Substitutions in a nanobody against zinc finger BED domain-containing protein 5

The starting design was a 118-residue nanobody, modelled against a sequence from zinc finger BED domain-containing protein 5. All structures and binding outcomes described here came from computer prediction, and none was measured.

Target: MHQDIPENLKTLPLSDSTVKRRIDEMAVNIEKNLISILQNSSFSMQLDESTLADNNALLMACVHYFDENNTLQEEMLFAIKLITDTRGLSIFNIVKSYFTKNNIPLNNIVACLLMKHHQW

Starting nanobody: QVQLVESGGGLVQAGGSLRLSCVVSGSDLPILYAGWYRQAPGKQRELVAAIYSSGRTGYVDSVKGRFTISKDNAKKTVYLQMNSLKPEDTADYFCNLTLEGDPFNIVWGQGTQVTVSS

Computed backbone of the complex, before any changes:
């Protein structure tokens, strides 16, 4: 007789949910550490915009900052898909919104570089 | 208008040195940020050295100890001294900068080619 309750064992794989939770916790900790750096020091940004197959854009933001050994570090801060009508002028609003949400002073930005990639 | 002109690239043997220059024209405003970037064939452009208006400098690990970024505000020039060059330093080198009060108005040069032969 099947005493095994496959529904509970198969629908609630504890190891999978534990692994997912640990990955989510690591991602949150990495972002919190980067945000703390950006809150407390000057940095530069590089924004890369590329065109996807559906003519929407992907905006990727990387930051560069000096660590305590004056080594330049590069970290990706966010990646956001843009709708066609939000290119150009609205990119700075997206950056400002992210910085406001995370309490990162805009005055800490010493340079913000926008790179565009043509679809050819 | 503000313009940048890079110079000083060329062909050099491994272990050699080059000094790149980036001359700013069209403004008397002080430099807020300057960076040297490089782009090897088939690769993305990467930042290798930066200097802030405070005079603080920083480098990526692959060039630290070999490259030195500096600026001369009187000459409106940013320099990259490259020593102990390696073949993997072969790339187009570009400077960019921002001026005081305007961190979102980036100015780029046209680049200068550095080729390091074995």
């Amino acid at each position: 007789m099947h005493q095994d309750i496959p529904e509970n064992l198969k629908t609630l794989p504890l190891s999978d949910s534990t692994v997912k939770r640990r990955i989510d916790e690591m991602a949150v900790n990495i972002e919190k550490n980067l945000i703390s750096i950006l809150q407390n020091s000057s940095f530069s940004m590089q924004l890369d915009e590329s065109t996807l197959a559906d003519n929407n854009a992907l905006l990727m933001a990387c930051v560069h900052y000096f660590d305590e050994n004056n080594t330049l570090q590069e970290e990706m801060l966010f990646a956001i898909k843009l709708i066609t009508d939000t290119r150009g002028l609205s990119i700075f609003n997206i950056v400002k919104s992210y910085f406001t949400k995370n309490n990162i002073p805009l005055n800490n930005i010493v340079a913000c570089l926008l790179m565009k990639h043509h679809q050819w | 208008q503000v313009q940048l002109v890079e110079s000083g690239g060329g062909l050099v043997q491994a272990g050699g040195s080059l000094r790149l220059s980036c001359v700013v024209s069209g403004s008397d405003l002080p430099i807020l940020y300057a960076g040297w970037y490089r782009q090897a064939p088939g690769k993305q452009r990467e930042l290798v050295a930066a200097i802030y208006s405070s005079g603080r400098t920083g480098y990526v690990d692959s060039v630290k100890g070999r490259f030195t970024i500096s600026k001369d505000n009187a000459k409106k020039t940013v320099y990259l001294q490259m020593n102990s060059l390696k073949p993997e330093d072969t790339a187009d080198y570009f400077c960019n900068l921002t001026l005081e009060g305007d961190p979102f108005n980036i100015v780029w040069g046209q680049g200068t080619q550095v080729t390091v032969s074995s």

Residues are numbered sequentially along each chain, not by an antibody scheme. The nanobody lay mainly against the target's strands. Its CDR2 and nearby framework covered target F66 and L72 and hydrogen-bonded to the stretch from D67 to L72. CDR3 ran along target V110 to L113 and reached F92 in a helix, while L32 and Y33 of CDR1 also rested on target V110. Each round altered the best design so far, called the parent.

Round 1 made R56Y/F104V. Binder R56 had leaned on target F66 and hydrogen-bonded to N70 and the D67 backbone, while binder F104 lay against target F92 and C112. Carrying both, the binder formed a predicted interaction far weaker than the parent's. No reliable pose emerged. Tyrosine lacks arginine's flexible reach and valine is much smaller than phenylalanine, so either could have been responsible.

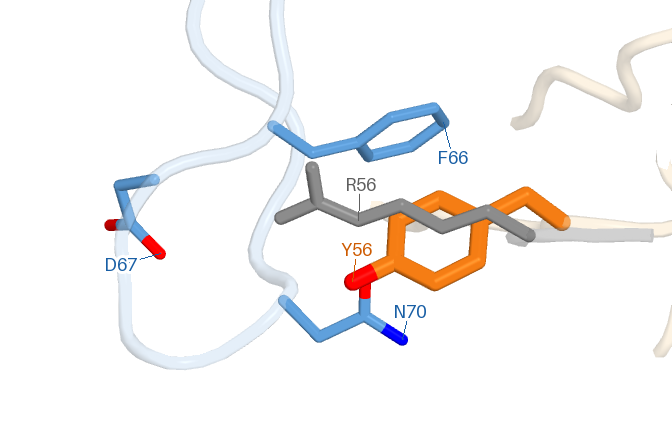
R56Y near target F66, D67 and N70, with the old side chain gray, the new one orange and target residues blue. Each close-up shows one of several predicted models, with close polar atoms joined by dashes; the description keeps to bonds found in a majority of the models.

Round 2 made G58F/P103M. Binder G58 had grazed target F66, N70 and L72, and binder P103 sat on target V110 while sharing a backbone hydrogen bond with C112. The variant's modelled interaction lost a great deal of strength against the parent, and its placement was uncertain. Crowding at 58 and the loss of proline's rigidity were both plausible causes.

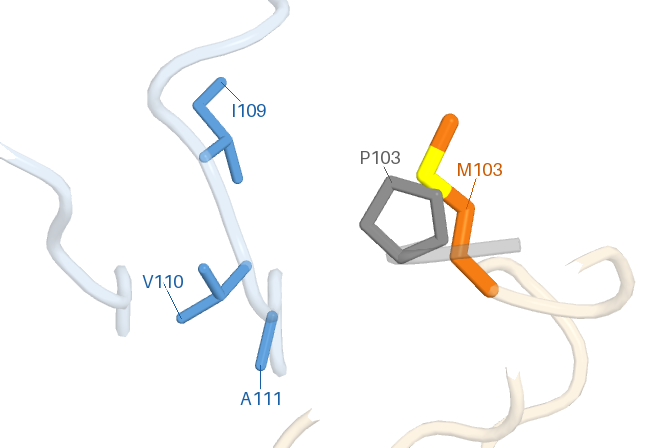
P103M laid onto the parent's pose, with target I109, V110 and A111.

Round 3 made S54N/T57W in CDR2. Binder S54 had no consistent contact, and T57 only brushed target F66 and N70. Introducing the pair increased predicted affinity, and this variant became the parent. N54 lightly touched target S42, and W57 brushed the same residues as threonine had. Such faint contacts did not explain the gain, and neither substitution could be credited alone.

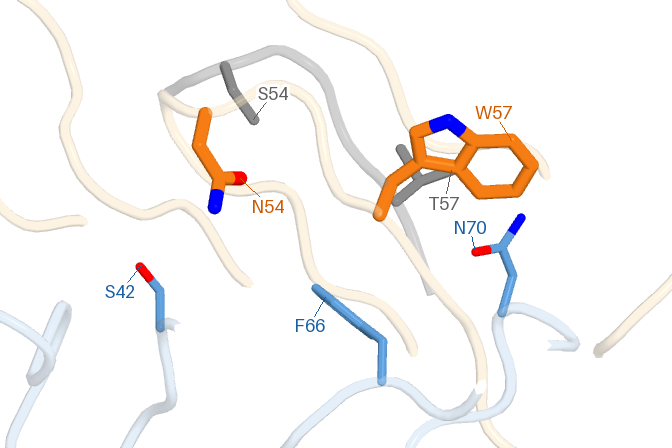
S54N/T57W with target S42, F66 and N70.

Round 4 made G58L, at the glycine that skimmed target F66, N70 and L72. With leucine there, the computed interaction was much weaker than the parent's, and the binder found no settled position. Glycine probably let this part of CDR2 approach closely enough for its neighbour Y59 to pair with the target backbone, leaving little room for a side chain.

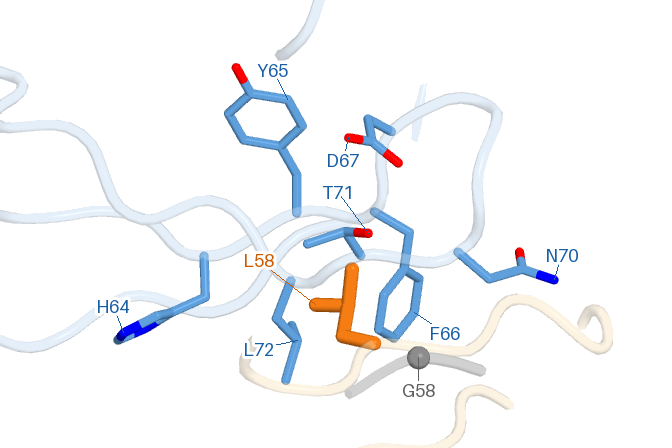
G58L laid onto the parent's pose, with target H64 to D67 and N70 to L72.

Round 5 made T98I in CDR3. Binder T98 had hydrogen-bonded to the backbone of target V110 and rested against A111. The variant's predicted interaction fell far below the parent's in strength, with no dependable pose. Isoleucine keeps threonine's branching but replaces its hydroxyl with a larger nonpolar group, which may have left a target backbone group without a partner.

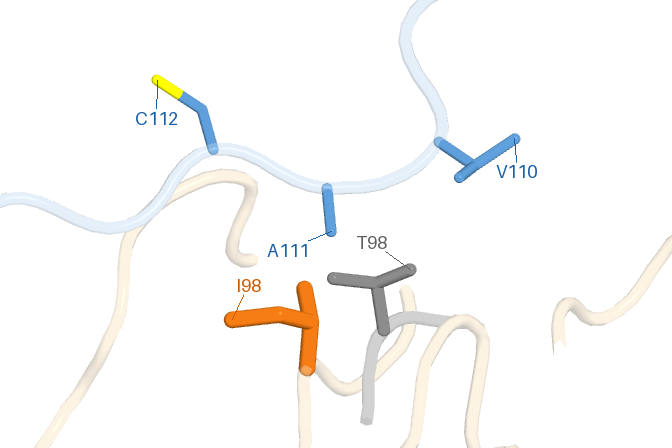
T98I with target V110, A111 and C112.

Round 6 made Y52E/G58D. In the parent, binder Y52 lay against target S42, F43, F66 and V110, and G58 just reached F66, N70 and L72. Introducing the two acids sharply decreased predicted affinity, and no clear binding arrangement remained. Burying charge against largely nonpolar surface is costly, although the damage could not be divided between the positions.

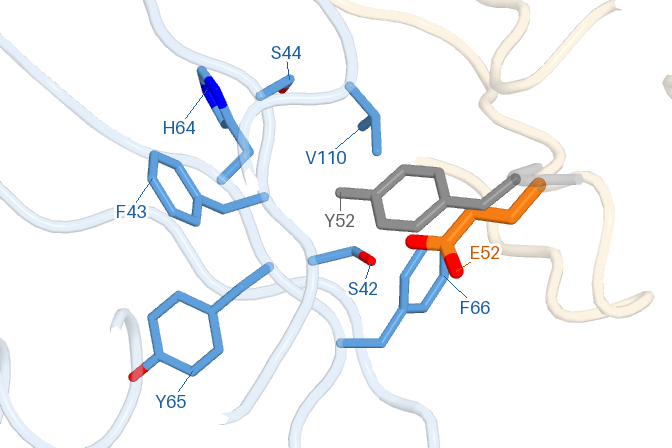
Y52E with target S42, F43, F66 and V110.

Round 7 made Y52L/P103F. Binder Y52 had covered the patch around target F43 and F66, while P103 now touched target I109 as well as V110 and kept its backbone bond to C112. Carrying these substitutions, the binder was expected to interact far more weakly than the parent. It could not be placed reliably. Both new residues were hydrophobic, suggesting that shape also mattered at one site or both.

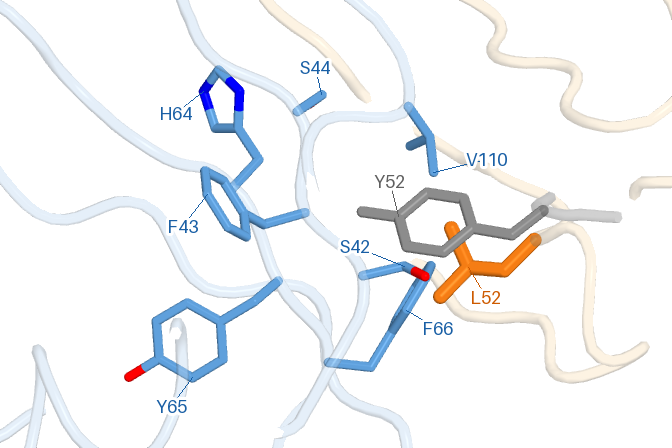
Y52L with target S42, F43, F66 and V110.

Round 8 made P103Y alone, replacing the proline that sat on target I109 and V110 and bonded to C112. The modelled interaction lost much of the parent's strength, and no convincing pose was found. Proline is compact and restricts the backbone, so it may have held CDR3 in register with the target strand. That would also fit the earlier variants containing methionine or phenylalanine here.

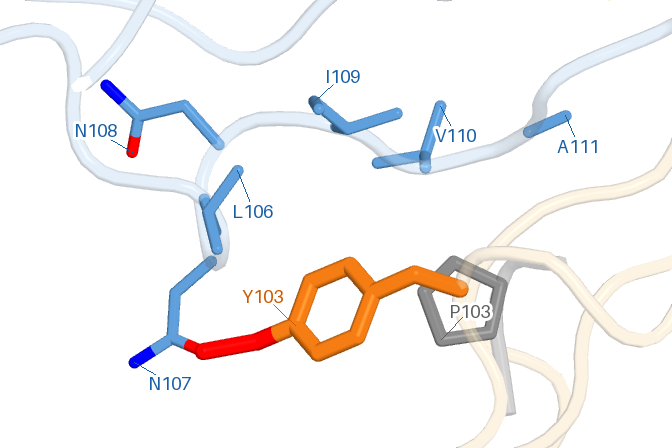
P103Y with target L106 to A111.

Round 9 made L32Y/G58A. Binder L32 had rested on target V110, and G58 lay just within reach of F66, N70 and L72. Introducing the pair greatly decreased computed affinity and left the pose undetermined. Even a methyl group might have crowded position 58, but the bulkier tyrosine at 32 could equally have been the cause.

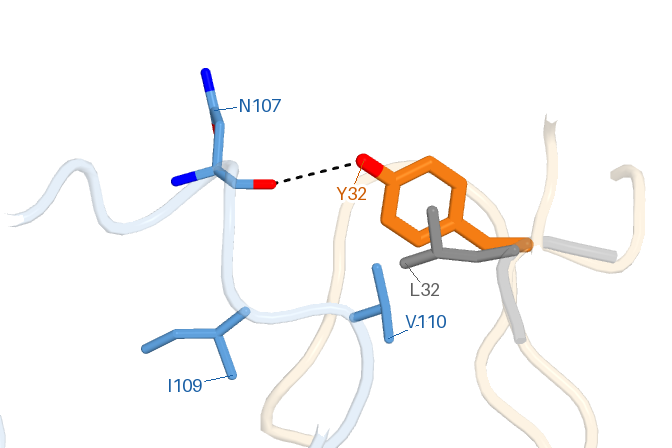
L32Y with target N107, I109 and V110.

Round 10 made T98L, again removing the threonine that bonded to the backbone of target V110 and touched A111. With this substitution, the predicted interaction was far weaker than the parent's, and no trustworthy pose resulted. Two differently shaped hydrophobic residues had now behaved alike, pointing to a need for the hydroxyl, the small size or both.

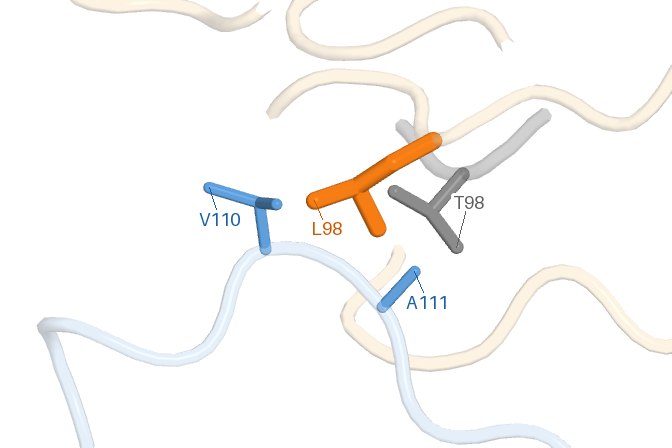
T98L laid onto the parent's pose, with target V110 and A111.

Round 11 made Y52W/P103Y. Binder Y52 had contacted target S42, F43, F66 and V110, and P103 had contacted I109, V110 and C112. The variant's expected interaction lost heavily against the parent, without a well-defined pose. Since P103Y had done this alone, the result said little about tryptophan at 52.

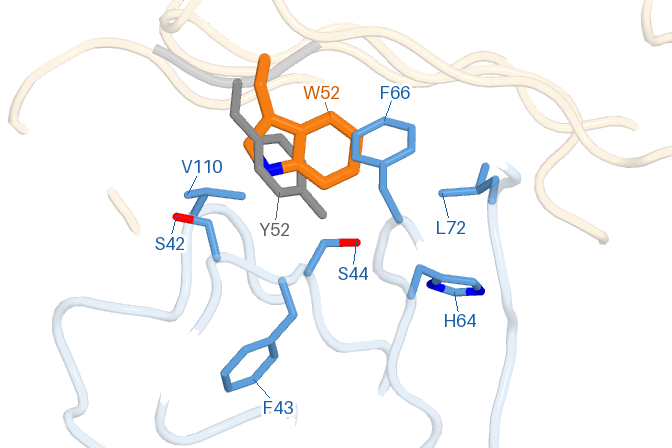
Y52W with target S42, F43, F66 and V110.

Round 12 made L32V, shortening the CDR1 side chain that lay on target V110. Introducing it decreased predicted affinity. The binder still docked, but V32 only grazed V110. Leucine's extra carbon apparently supplied the reach needed for close hydrophobic contact.

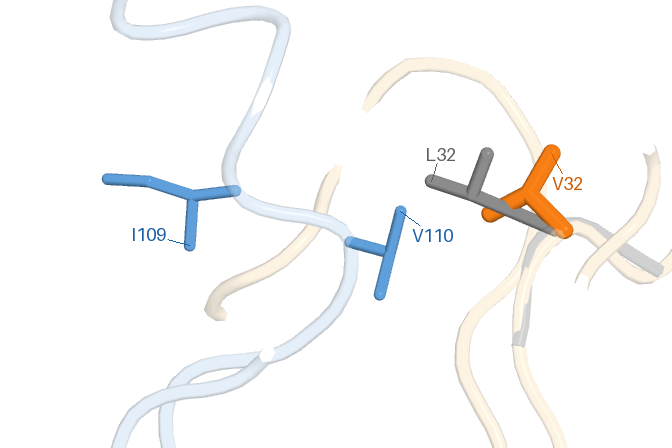
L32V with target I109 and V110.

Round 13 made L32T/F104L. Binder L32 had touched target V110, and F104 had spanned target F92 and C112. Carrying both, the binder formed a weaker modelled interaction than the parent. T32 made no lasting contact, and L104 kept C112 but no longer reached F92. Elsewhere, hydrogen bonds from binder Y59 to target N70 and from T98 to V110 disappeared, as did P103's contact with V110. New contacts of binder N96 with target L113 and W108 with M115 evidently did not compensate. The two smaller side chains may together have let the binder shift.

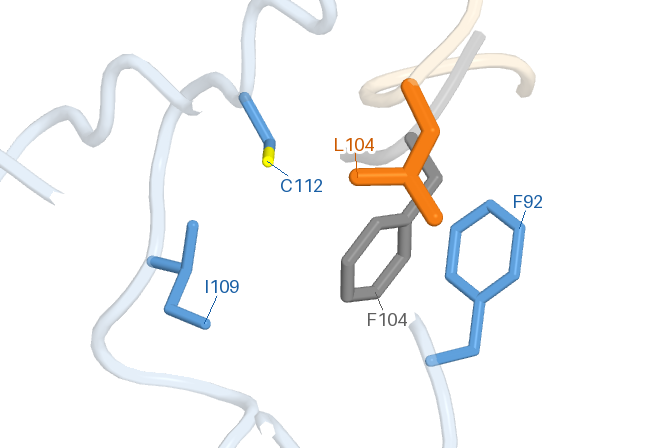
F104L with target F92, I109 and C112.

Round 14 made L32A, cutting back the leucine on target V110 to a methyl group. The variant's computed interaction lost strength against the parent. A32 was left at the very edge of contact with V110, like valine before it, which supported the idea that this position needed leucine's length.

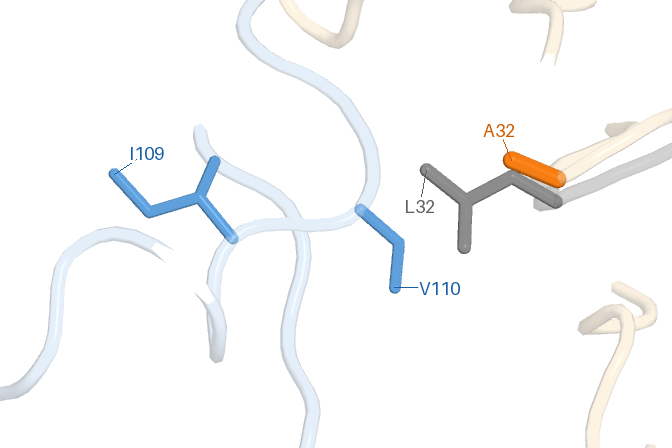
L32A with target I109 and V110.

Round 15 made F104R, at the ring that lay against target F92 and C112. Introducing arginine greatly decreased predicted affinity, and no credible pose survived. A flexible, charged side chain was probably a poor replacement for a broad nonpolar ring in these hydrophobic surroundings.

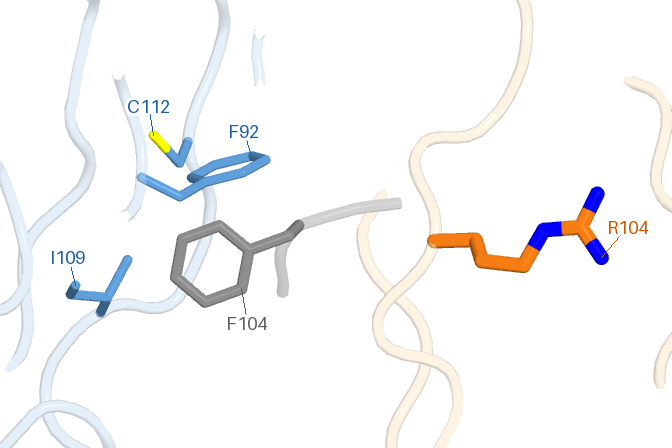
F104R laid onto the parent's pose, with target F92, I109 and C112.

Round 16 made Y59F. Binder Y59 had formed backbone-to-backbone hydrogen bonds with target N70 and L72. Carrying phenylalanine, the binder formed a predicted interaction that roughly matched the parent's, and the parent was retained. F59 kept the bond to L72, though not the one to N70. The hydroxyl seemed dispensable, as might be expected of a residue that engaged through its main chain.

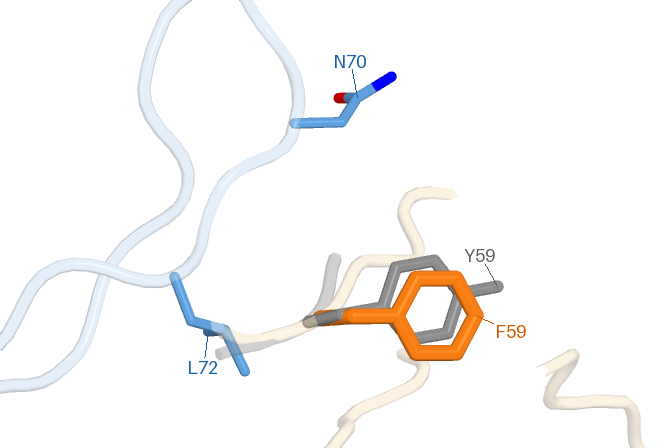
Y59F with target N70 and L72.

Round 17 made Y52W alone, enlarging the ring that met target S42, F43, F66 and V110. The variant's modelled interaction lost strength against the parent. W52 kept three of those partners but lost S42, and binder I106 came away from target A111. The larger ring probably fitted less well and nudged the binder, so aromatic character alone appeared insufficient.

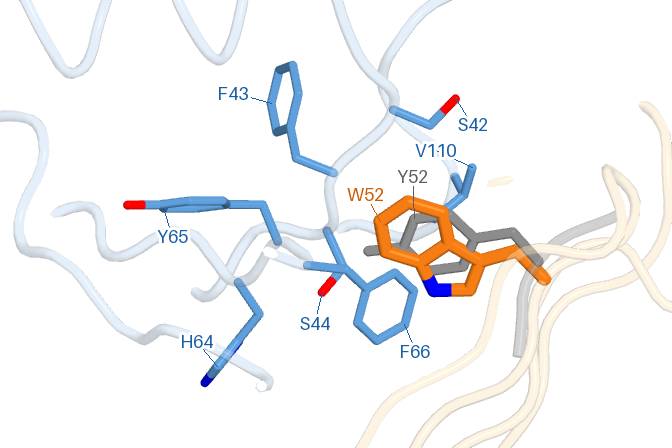
Y52W with target S42, F43, F66 and V110.

Round 18 made I106P in CDR3. Binder I106 had lain along target A111, C112 and L113. Introducing proline increased predicted affinity, and the substitution was kept. P106 held on to C112 and L113 but gave up A111, while binder F104 gained contact with target I109. Proline may have stiffened the loop in a shape that seated F104 better.

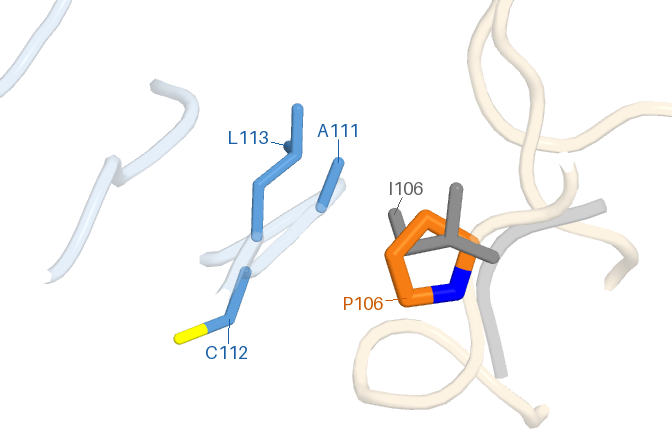
I106P with target A111, C112 and L113.

The best design overall therefore carried S54N/T57W/I106P. It was predicted to bind far better than the starting nanobody, although its modelled interface was only moderately confident.

Final nanobody: QVQLVESGGGLVQAGGSLRLSCVVSGSDLPILYAGWYRQAPGKQRELVAAIYSNGRWGYVDSVKGRFTISKDNAKKTVYLQMNSLKPEDTADYFCNLTLEGDPFNPVWGQGTQVTVSS

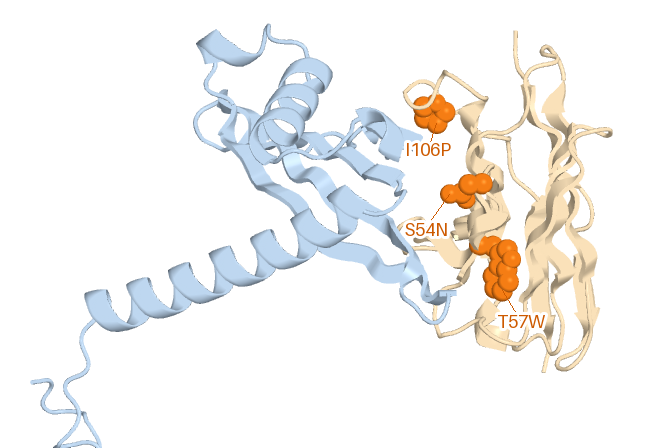
The whole final complex, with the target pale blue, the binder pale orange and the side chains changed by S54N/T57W/I106P as orange spheres.

For this target, the predictions favored close hydrophobic fit combined with hydrogen bonds to its backbone. Along target I109 to L113, they favored a small hydrogen-bonding threonine at binder position 98, prolines at 103 and 106, and a phenylalanine at 104 that also reached target F92. Leucine at 32 suited target V110 better than shorter residues. Around target F66, they favored tyrosine over tryptophan at 52, glycine at 58 and the N54/W57 pair, while either tyrosine or phenylalanine served at 59. Binder R56, changed only within a pair, and the unvaried Y33, L47, K64 and W108 also contacted the target, but their individual needs remained unknown. The predictions argued against bulk at 58 or 103, larger nonpolar residues at 98, shortening at 32 and positive charge at 104.